# Side-chain edits in a minibinder against a Gongylonema pulchrum TPR protein

An arginine projects from a loop at one end of the binding site on a TPR_REGION domain-containing protein from Gongylonema pulchrum. The rest of the site is mostly helical, and a 67-residue minibinder lies against it. All structures and outcomes here are computed, and none has been confirmed by experiment.

Target sequence: MKAEAVGLTVQCYHSLAACIVNGQNRTESDFLRAVDYCDKVLSYEPGNGKVLLLKVSALRKANRLENAVAFLRKYDDNSLKANLKAIGAPLVSCLEK

Starting binder: SEKKEIKKLAKKIGKDMVYDAAKNYGIPEIIDVDSLSNKELFKGMMKLGEYDPELKRLFKKLYKMIQ

Backbone model:
Amino acid sequence: MKAEAVGLTVQCYHSLAACIVNGQNRTESDFLRAVDYCDKVLSYEPGNGKVLLLKVSALRKANRLENAVAFLRKYDDNSLKANLKAIGAPLVSCLEK
Amino acid sequence: SEKKEIKKLAKKIGKDMVYDAAKNYGIPEIIDVDSLSNKELFKGMMKLGEYDPELKRLFKKLYKMIQ
């Protein structure tokens, strides 16, 4: 796949994930679909911090807190952890255990 | 071919974007996007893009790849 096409693909999946996570009228099934979109972006850009945060938000909104915690424990990144404070105390509490 | 694979992927992504934008904005025509012609898909993209300028920009690029 040409680099331009890959770049557009990544931008589209990023936008799709953001659309769901920040949207209204959304269900658990939708947030799981957003996780899939995030994973597609991360397959091309593993260090994309914005998409890492989107995936955590999607997992939390899909009521998959344990999966969000497990995902975050893979990343020893103080910048990412600092950004997670805005997501909420329950997630932060789980990470500390 | 790679070009044919890119067109298939672009159309798949475009359908996903129409579906999720329509659902996000509460637009009643959450239709089976797989039944849409390329022309119908583009019209849907442009209408939904009025709600989200970033999605509109991406829809235009995707449509060029679908052609």

The loop arginine is target R26, which lies near target D30 and R33. Binder helix 1 runs from the target's N-terminus to this charged patch, while helix 3 covers target A5, L8, Q11 and C12. Each design modifies the running best, initially the starting binder.

## L58I

Binder L58, in helix 3, rests on target Q11 and C12. For the L58I variant, predicted affinity falls relative to the running best. Isoleucine touches the same residues, so the contacts offer little explanation, though branching near the backbone may fit less well.

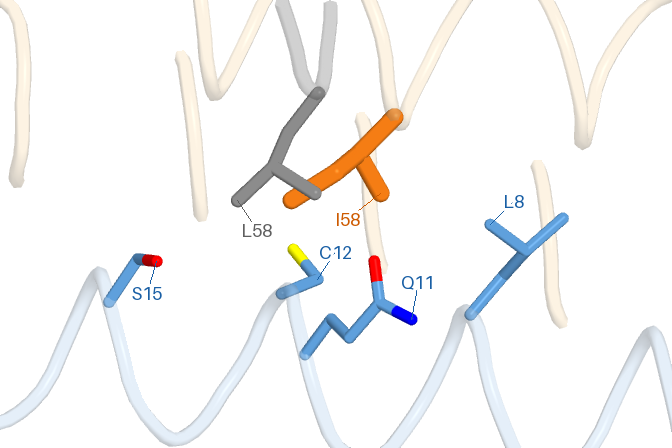
L58I beside target L8, Q11, C12 and S15, with the old side chain gray, the new one orange and target residues blue. Only one of the repeated predictions is pictured each time, with dashes for its possible hydrogen bonds; the description keeps to bonds found in a majority of the models.

## R57N

Binder R57, in helix 3, hydrogen-bonds to target Q11. R57N yields a binder predicted to grip about as firmly as the running best. The shorter asparagine makes no lasting contact, suggesting that the bond contributes little.

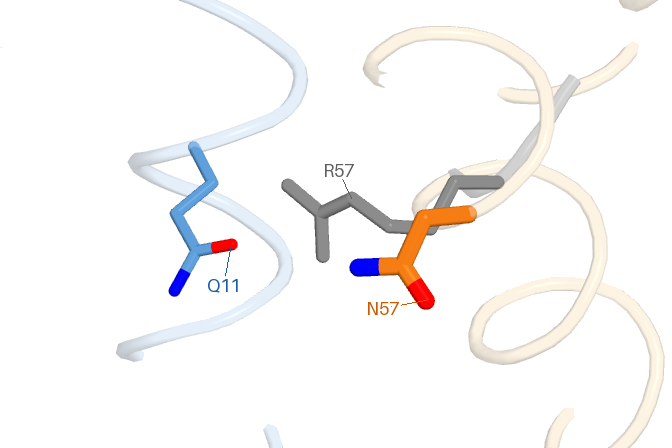
R57N with target Q11.

## N24F

Binder N24, in helix 1, touches target C19 and hydrogen-bonds to the backbone of target Q24. The modelled effect of N24F on engagement is roughly neutral. The ring packs against target C19, I20 and R26, but binder D20 loses its bonds to R26, so the changes may cancel.

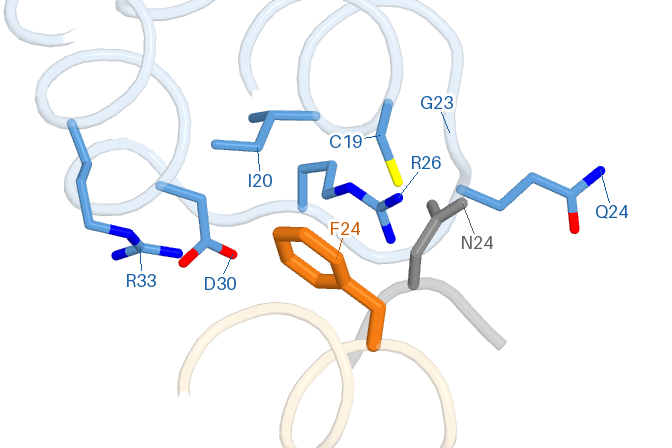
N24F among target C19, I20, Q24 and R26.

## K23Q/K61F

Binder K23, in helix 1, lies against target R26 and forms a salt bridge with D30, while K61, in helix 3, covers target L8. With K23Q/K61F, binding is expected to decrease. The model cannot place this variant reliably, and neither edit can be singled out.

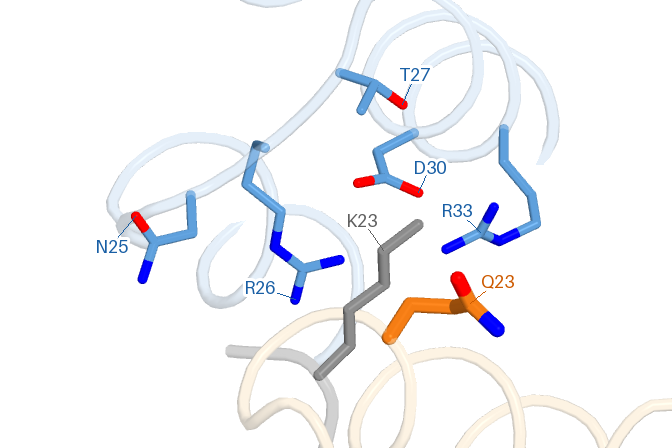
K23Q near target R26, D30 and R33.

## E54K

Binder E54, in helix 3, grazes target S15. For the E54K variant, predicted affinity stays about level. The lysine finds no stable partner and binder R57 releases target Q11, again suggesting that this bond is dispensable.

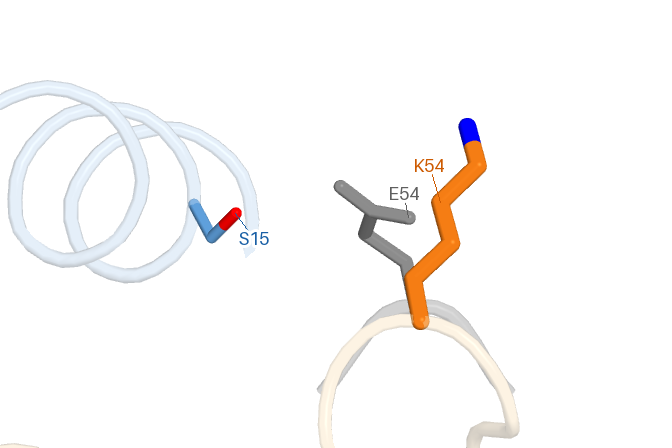
E54K with target S15.

## D16E

Binder D16, in helix 1, sits against target Y37. D16E yields a binder whose modelled grip matches that of the running best. The longer acid retains Y37 and reaches target Y13, packing and hydrogen-bonding there without evident benefit.

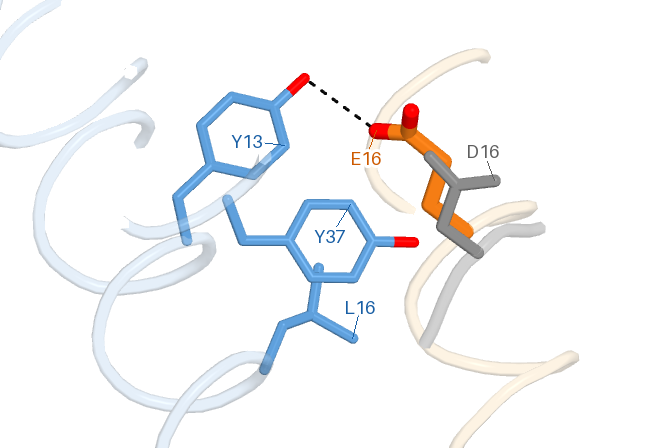
D16E beside target Y13, L16 and Y37.

## E2R/K23E

Binder E2, at the start of helix 1, hydrogen-bonds to the backbone of target K2, and binder K23 pairs with target D30. Predicted engagement is reduced by E2R/K23E. The new arginine makes no persistent contact, while the glutamate bridges to target R26 but approaches the like-charged D30. Either change could be responsible.

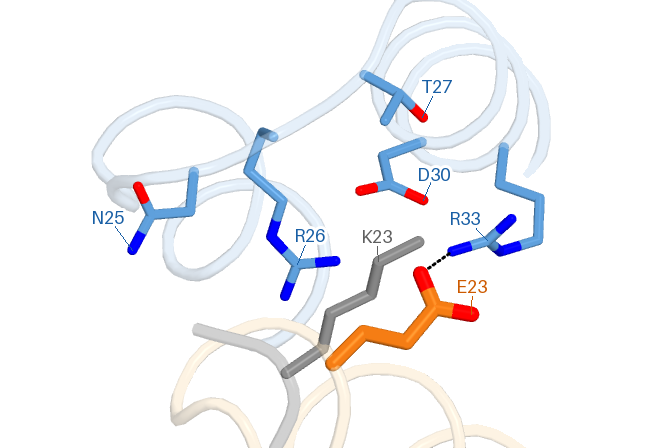
K23E, from the E2R/K23E design, near target R26, D30 and R33.

## L58F/L62M

In helix 3, binder L58 covers target Q11 and C12, and L62 covers target L8 and C12. With L58F/L62M, binding is expected to weaken. Phenylalanine extends to target S15, but methionine loses C12. The larger ring may disturb the fit, although the two edits cannot be separated.

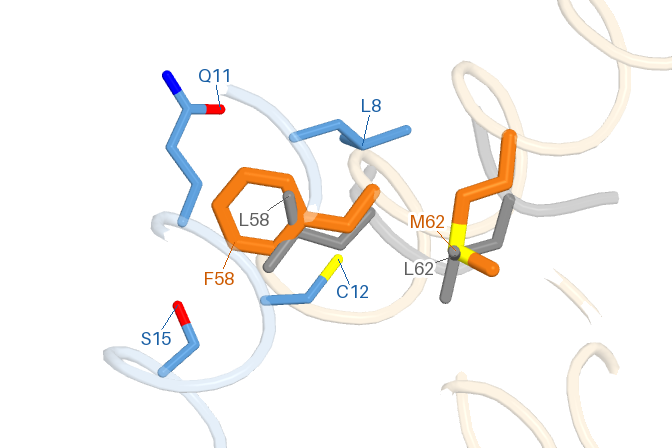
L58F/L62M against target L8, Q11, C12 and S15.

## K23E

Binder K23, which touches target R26 and pairs with D30, now changes alone. For K23E, predicted affinity stays about level. The glutamate still lies against R26 despite the nearby D30. The salt bridge thus seems optional, and the earlier E2R/K23E loss probably arises from E2R or the combination.

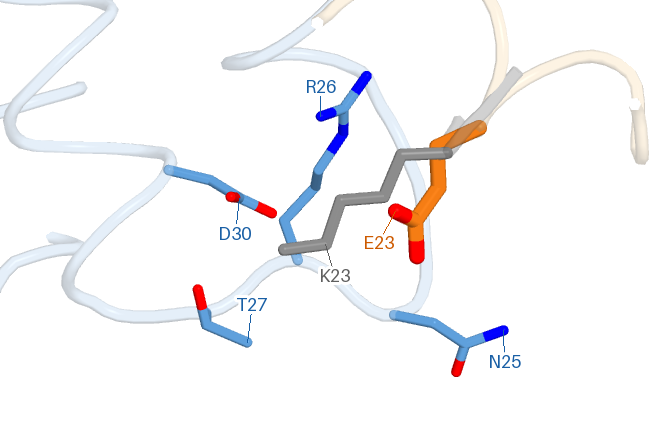
K23E near target N25, R26, T27 and D30.

## K4L

Binder K4, in helix 1, has no regular contact with the target. K4L yields a binder predicted to grip more firmly, and it becomes the running best. The leucine also stays off the target, but binder L55 now meets target S15 and C19 while binder R57 releases Q11. The effect is presumably indirect, perhaps a shift in how the helices settle.

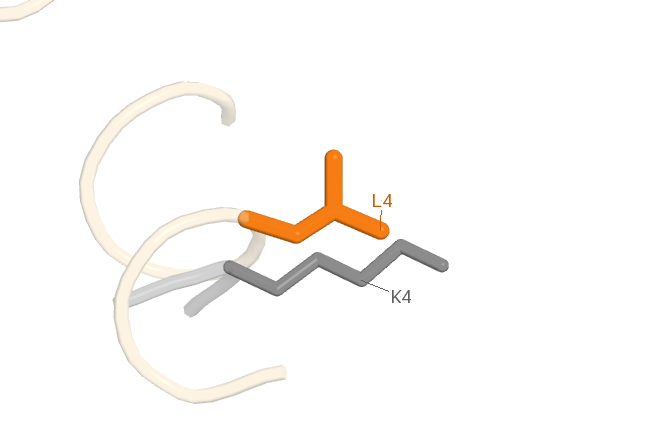
K4L, with no target residue close enough to be drawn.

## K61A

Binder K61 lies across target L8. Modelled engagement declines with K61A. Alanine still touches L8, but binder L55 loses target S15 and C19. Lysine's long hydrocarbon stem may help to seat helix 3.

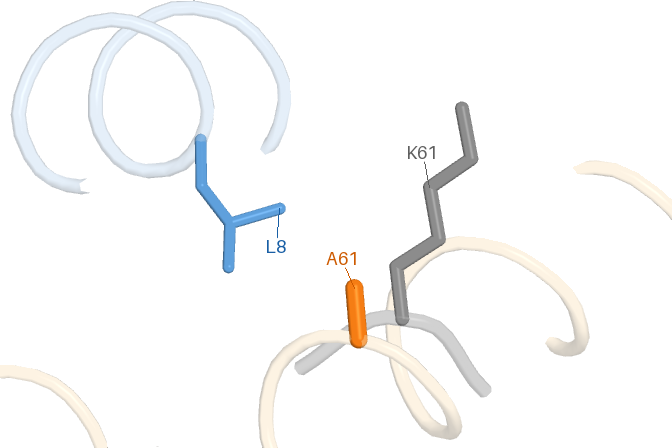
K61A with target L8.

## E2D/D20K

Binder E2 now only brushes target M1 and K2. Binder D20, in helix 1, packs against target L16 and I20, forms salt bridges with R26 and R33, and shares a backbone hydrogen bond with R26. With E2D/D20K, binding is expected to drop sharply. No dependable arrangement emerges. A lysine facing the arginines is the likelier cause, though it is not tested alone.

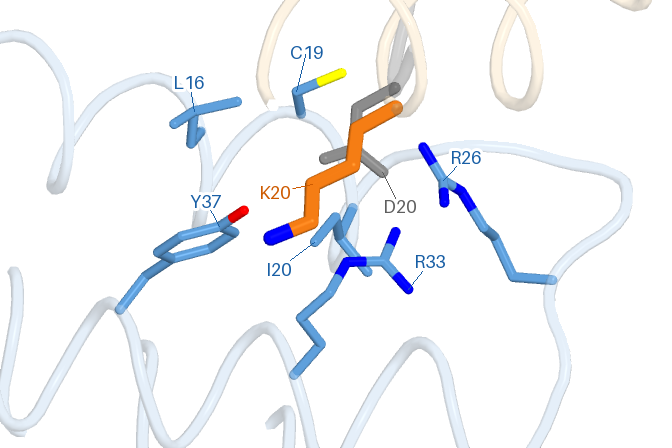
D20K laid onto the earlier design's pose, among target L16, I20, R26 and R33.

## E54R

Binder E54 skims target S15. For the E54R variant, predicted affinity falls. Arginine finds no lasting partner, binder D16 and D20 lose target L16, and binder N24 loses a bond to the target C19 backbone. Since lysine was tolerated in the starting binder, positive charge alone seems an insufficient explanation.

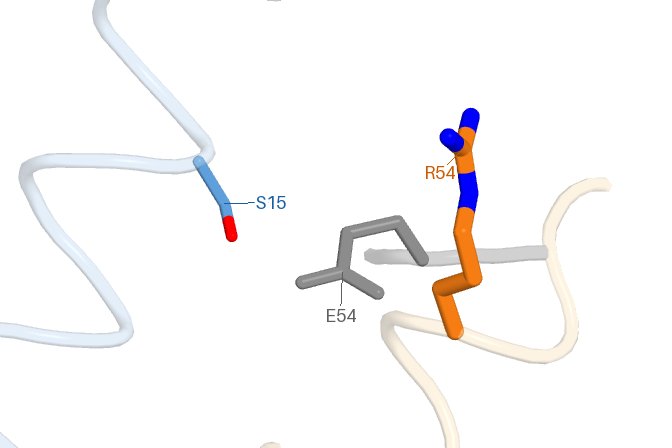
E54R with target S15.

## D20E/L62Q

Binder D20 bridges target R26 and R33, and binder L62 rests on target L8 and C12. D20E/L62Q yields a binder with a firmer predicted grip, and both edits are carried forward. Each new residue keeps its predecessor's partners. Binder K23 and N24 gain contacts with the target loop at G23, Q24 and R26, although binder L55 loses C19. The longer acid may seat this end better, but the credit cannot be divided.

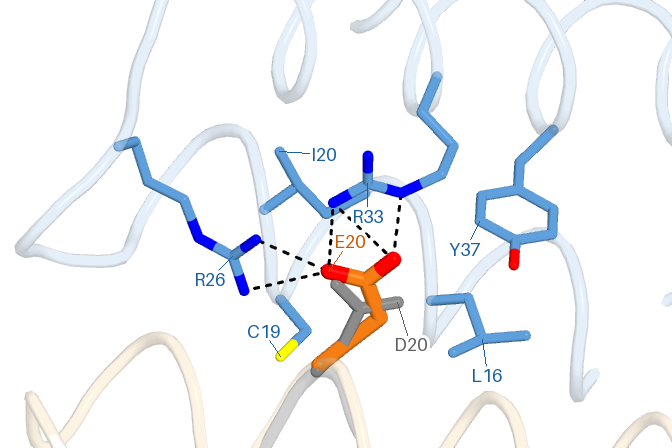
D20E among target L16, I20, R26, R33 and Y37.

## L55R

Binder L55, in helix 3, packs against target S15. Computed engagement is reduced by L55R. Arginine only grazes target C19, binder L58 loses target C12, and binder Q62 loses both L8 and C12. The long, charged side chain seems to unseat the helix.

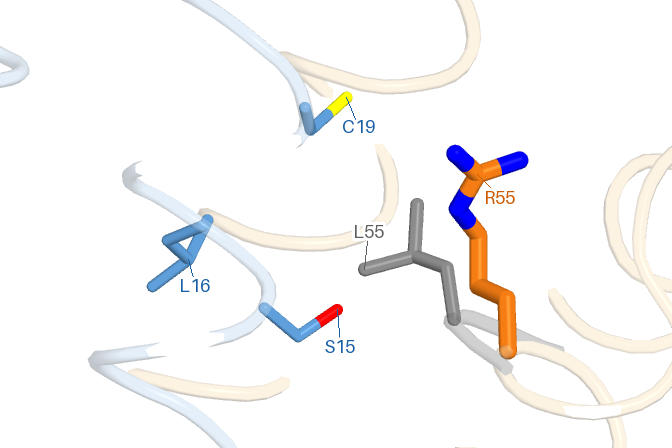
L55R near target S15, L16 and C19.

## L9T/I13E

In helix 1, binder L9 lightly touches target T9 and Y13, while binder I13 nestles among target T9, C12 and Y13. With L9T/I13E, binding is expected to decrease greatly. Threonine still grazes T9. Glutamate hydrogen-bonds to T9 but gives up C12 and Y13, and binder L55 and L58 also lose contacts. Placing a charge in this largely nonpolar patch is probably costly, though L9T may contribute.

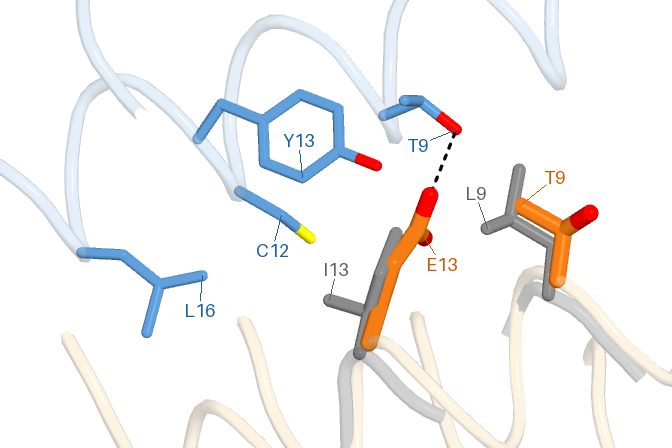
L9T/I13E against target T9, C12, Y13 and L16.

## M65Y

Binder M65, near the end of helix 3, covers target A5 and L8. For the M65Y variant, predicted affinity rises, making it the running best. Tyrosine has the same partners, and its broad, rigid ring may cover these nonpolar residues more fully.

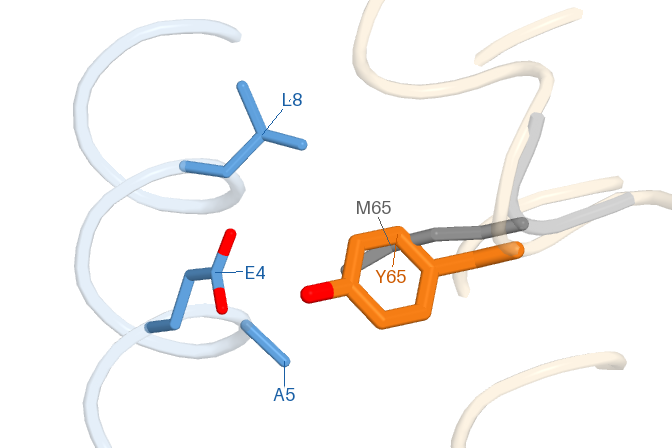
M65Y beside target E4, A5 and L8.

## D16S/E20K

Binder D16 touches target L16 and hydrogen-bonds to Y37, while binder E20 bridges target R26 and R33. D16S/E20K yields a binder predicted to grip far less firmly, with no trustworthy placement. Both designs with lysine at position 20 fare this way, pointing to repulsion by the arginines, although each carries a second edit.

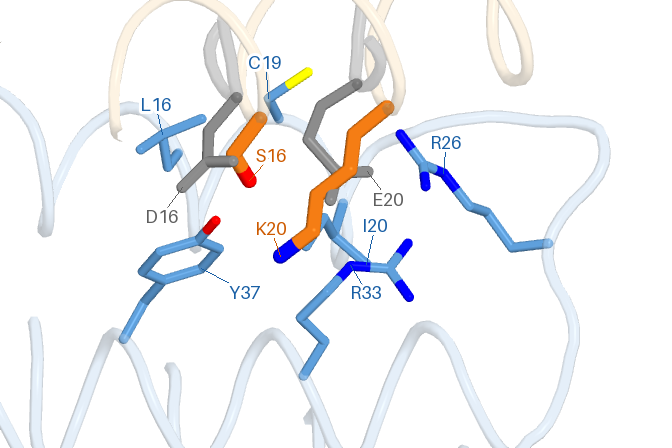
D16S/E20K laid onto the earlier design's pose, near target L16, R26, R33 and Y37.

## K23N/Y65I

Binder K23 lies against target R26 and pairs with D30, and binder Y65 covers target A5 and L8. Modelled engagement is greatly reduced by K23N/Y65I. Asparagine scarcely reaches R26, isoleucine only brushes L8, and binder N24 loses its hold on target G23, Q24 and N25. Shorter side chains seem to loosen both ends of the interface, in unknown proportions.

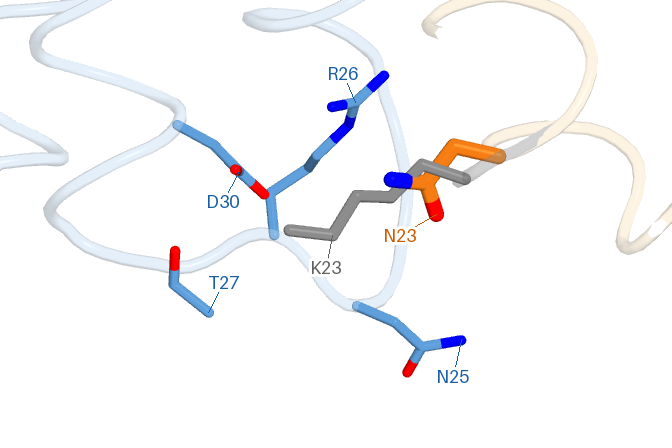
K23N near target N25, R26, T27 and D30.

## What the target wants from a binder

The best design overall carries K4L/D20E/L62Q/M65Y. It is predicted to bind far better than the starting binder, with a confidently modelled interface.

Final binder: SEKLEIKKLAKKIGKDMVYEAAKNYGIPEIIDVDSLSNKELFKGMMKLGEYDPELKRLFKKQYKYIQ

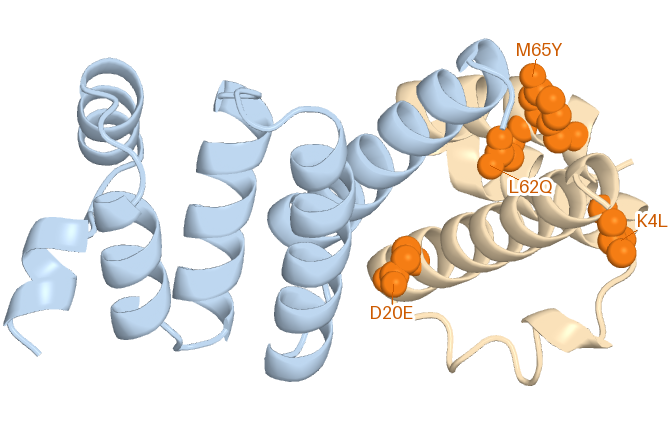
The final complex, with the target pale blue, the binder pale orange and the side chains that differ from the start as orange spheres.

The predictions favor an acid at binder position 20, facing target R26 and R33, and nonpolar packing by binder I13 and M17 around target C12. Along helix 3 they favor leucines at 55 and 58, a long side chain at 61 over target L8, and tyrosine at 65 over A5 and L8. Glutamine at 62 is accepted alongside E20, and leucine at 4 helps without touching the target.

There is more latitude elsewhere. Position 16 takes either acid near target Y37, position 23 takes a long side chain of either charge against R26, position 24 accepts asparagine or phenylalanine, and the bond from R57 appears unnecessary.

The predictions disfavor arginine at 54 or 55, isoleucine at 58 and alanine at 61. The largest computed losses, all from paired edits, warn against lysine at 20, a charge at 13, and shortening 23 and 65 together.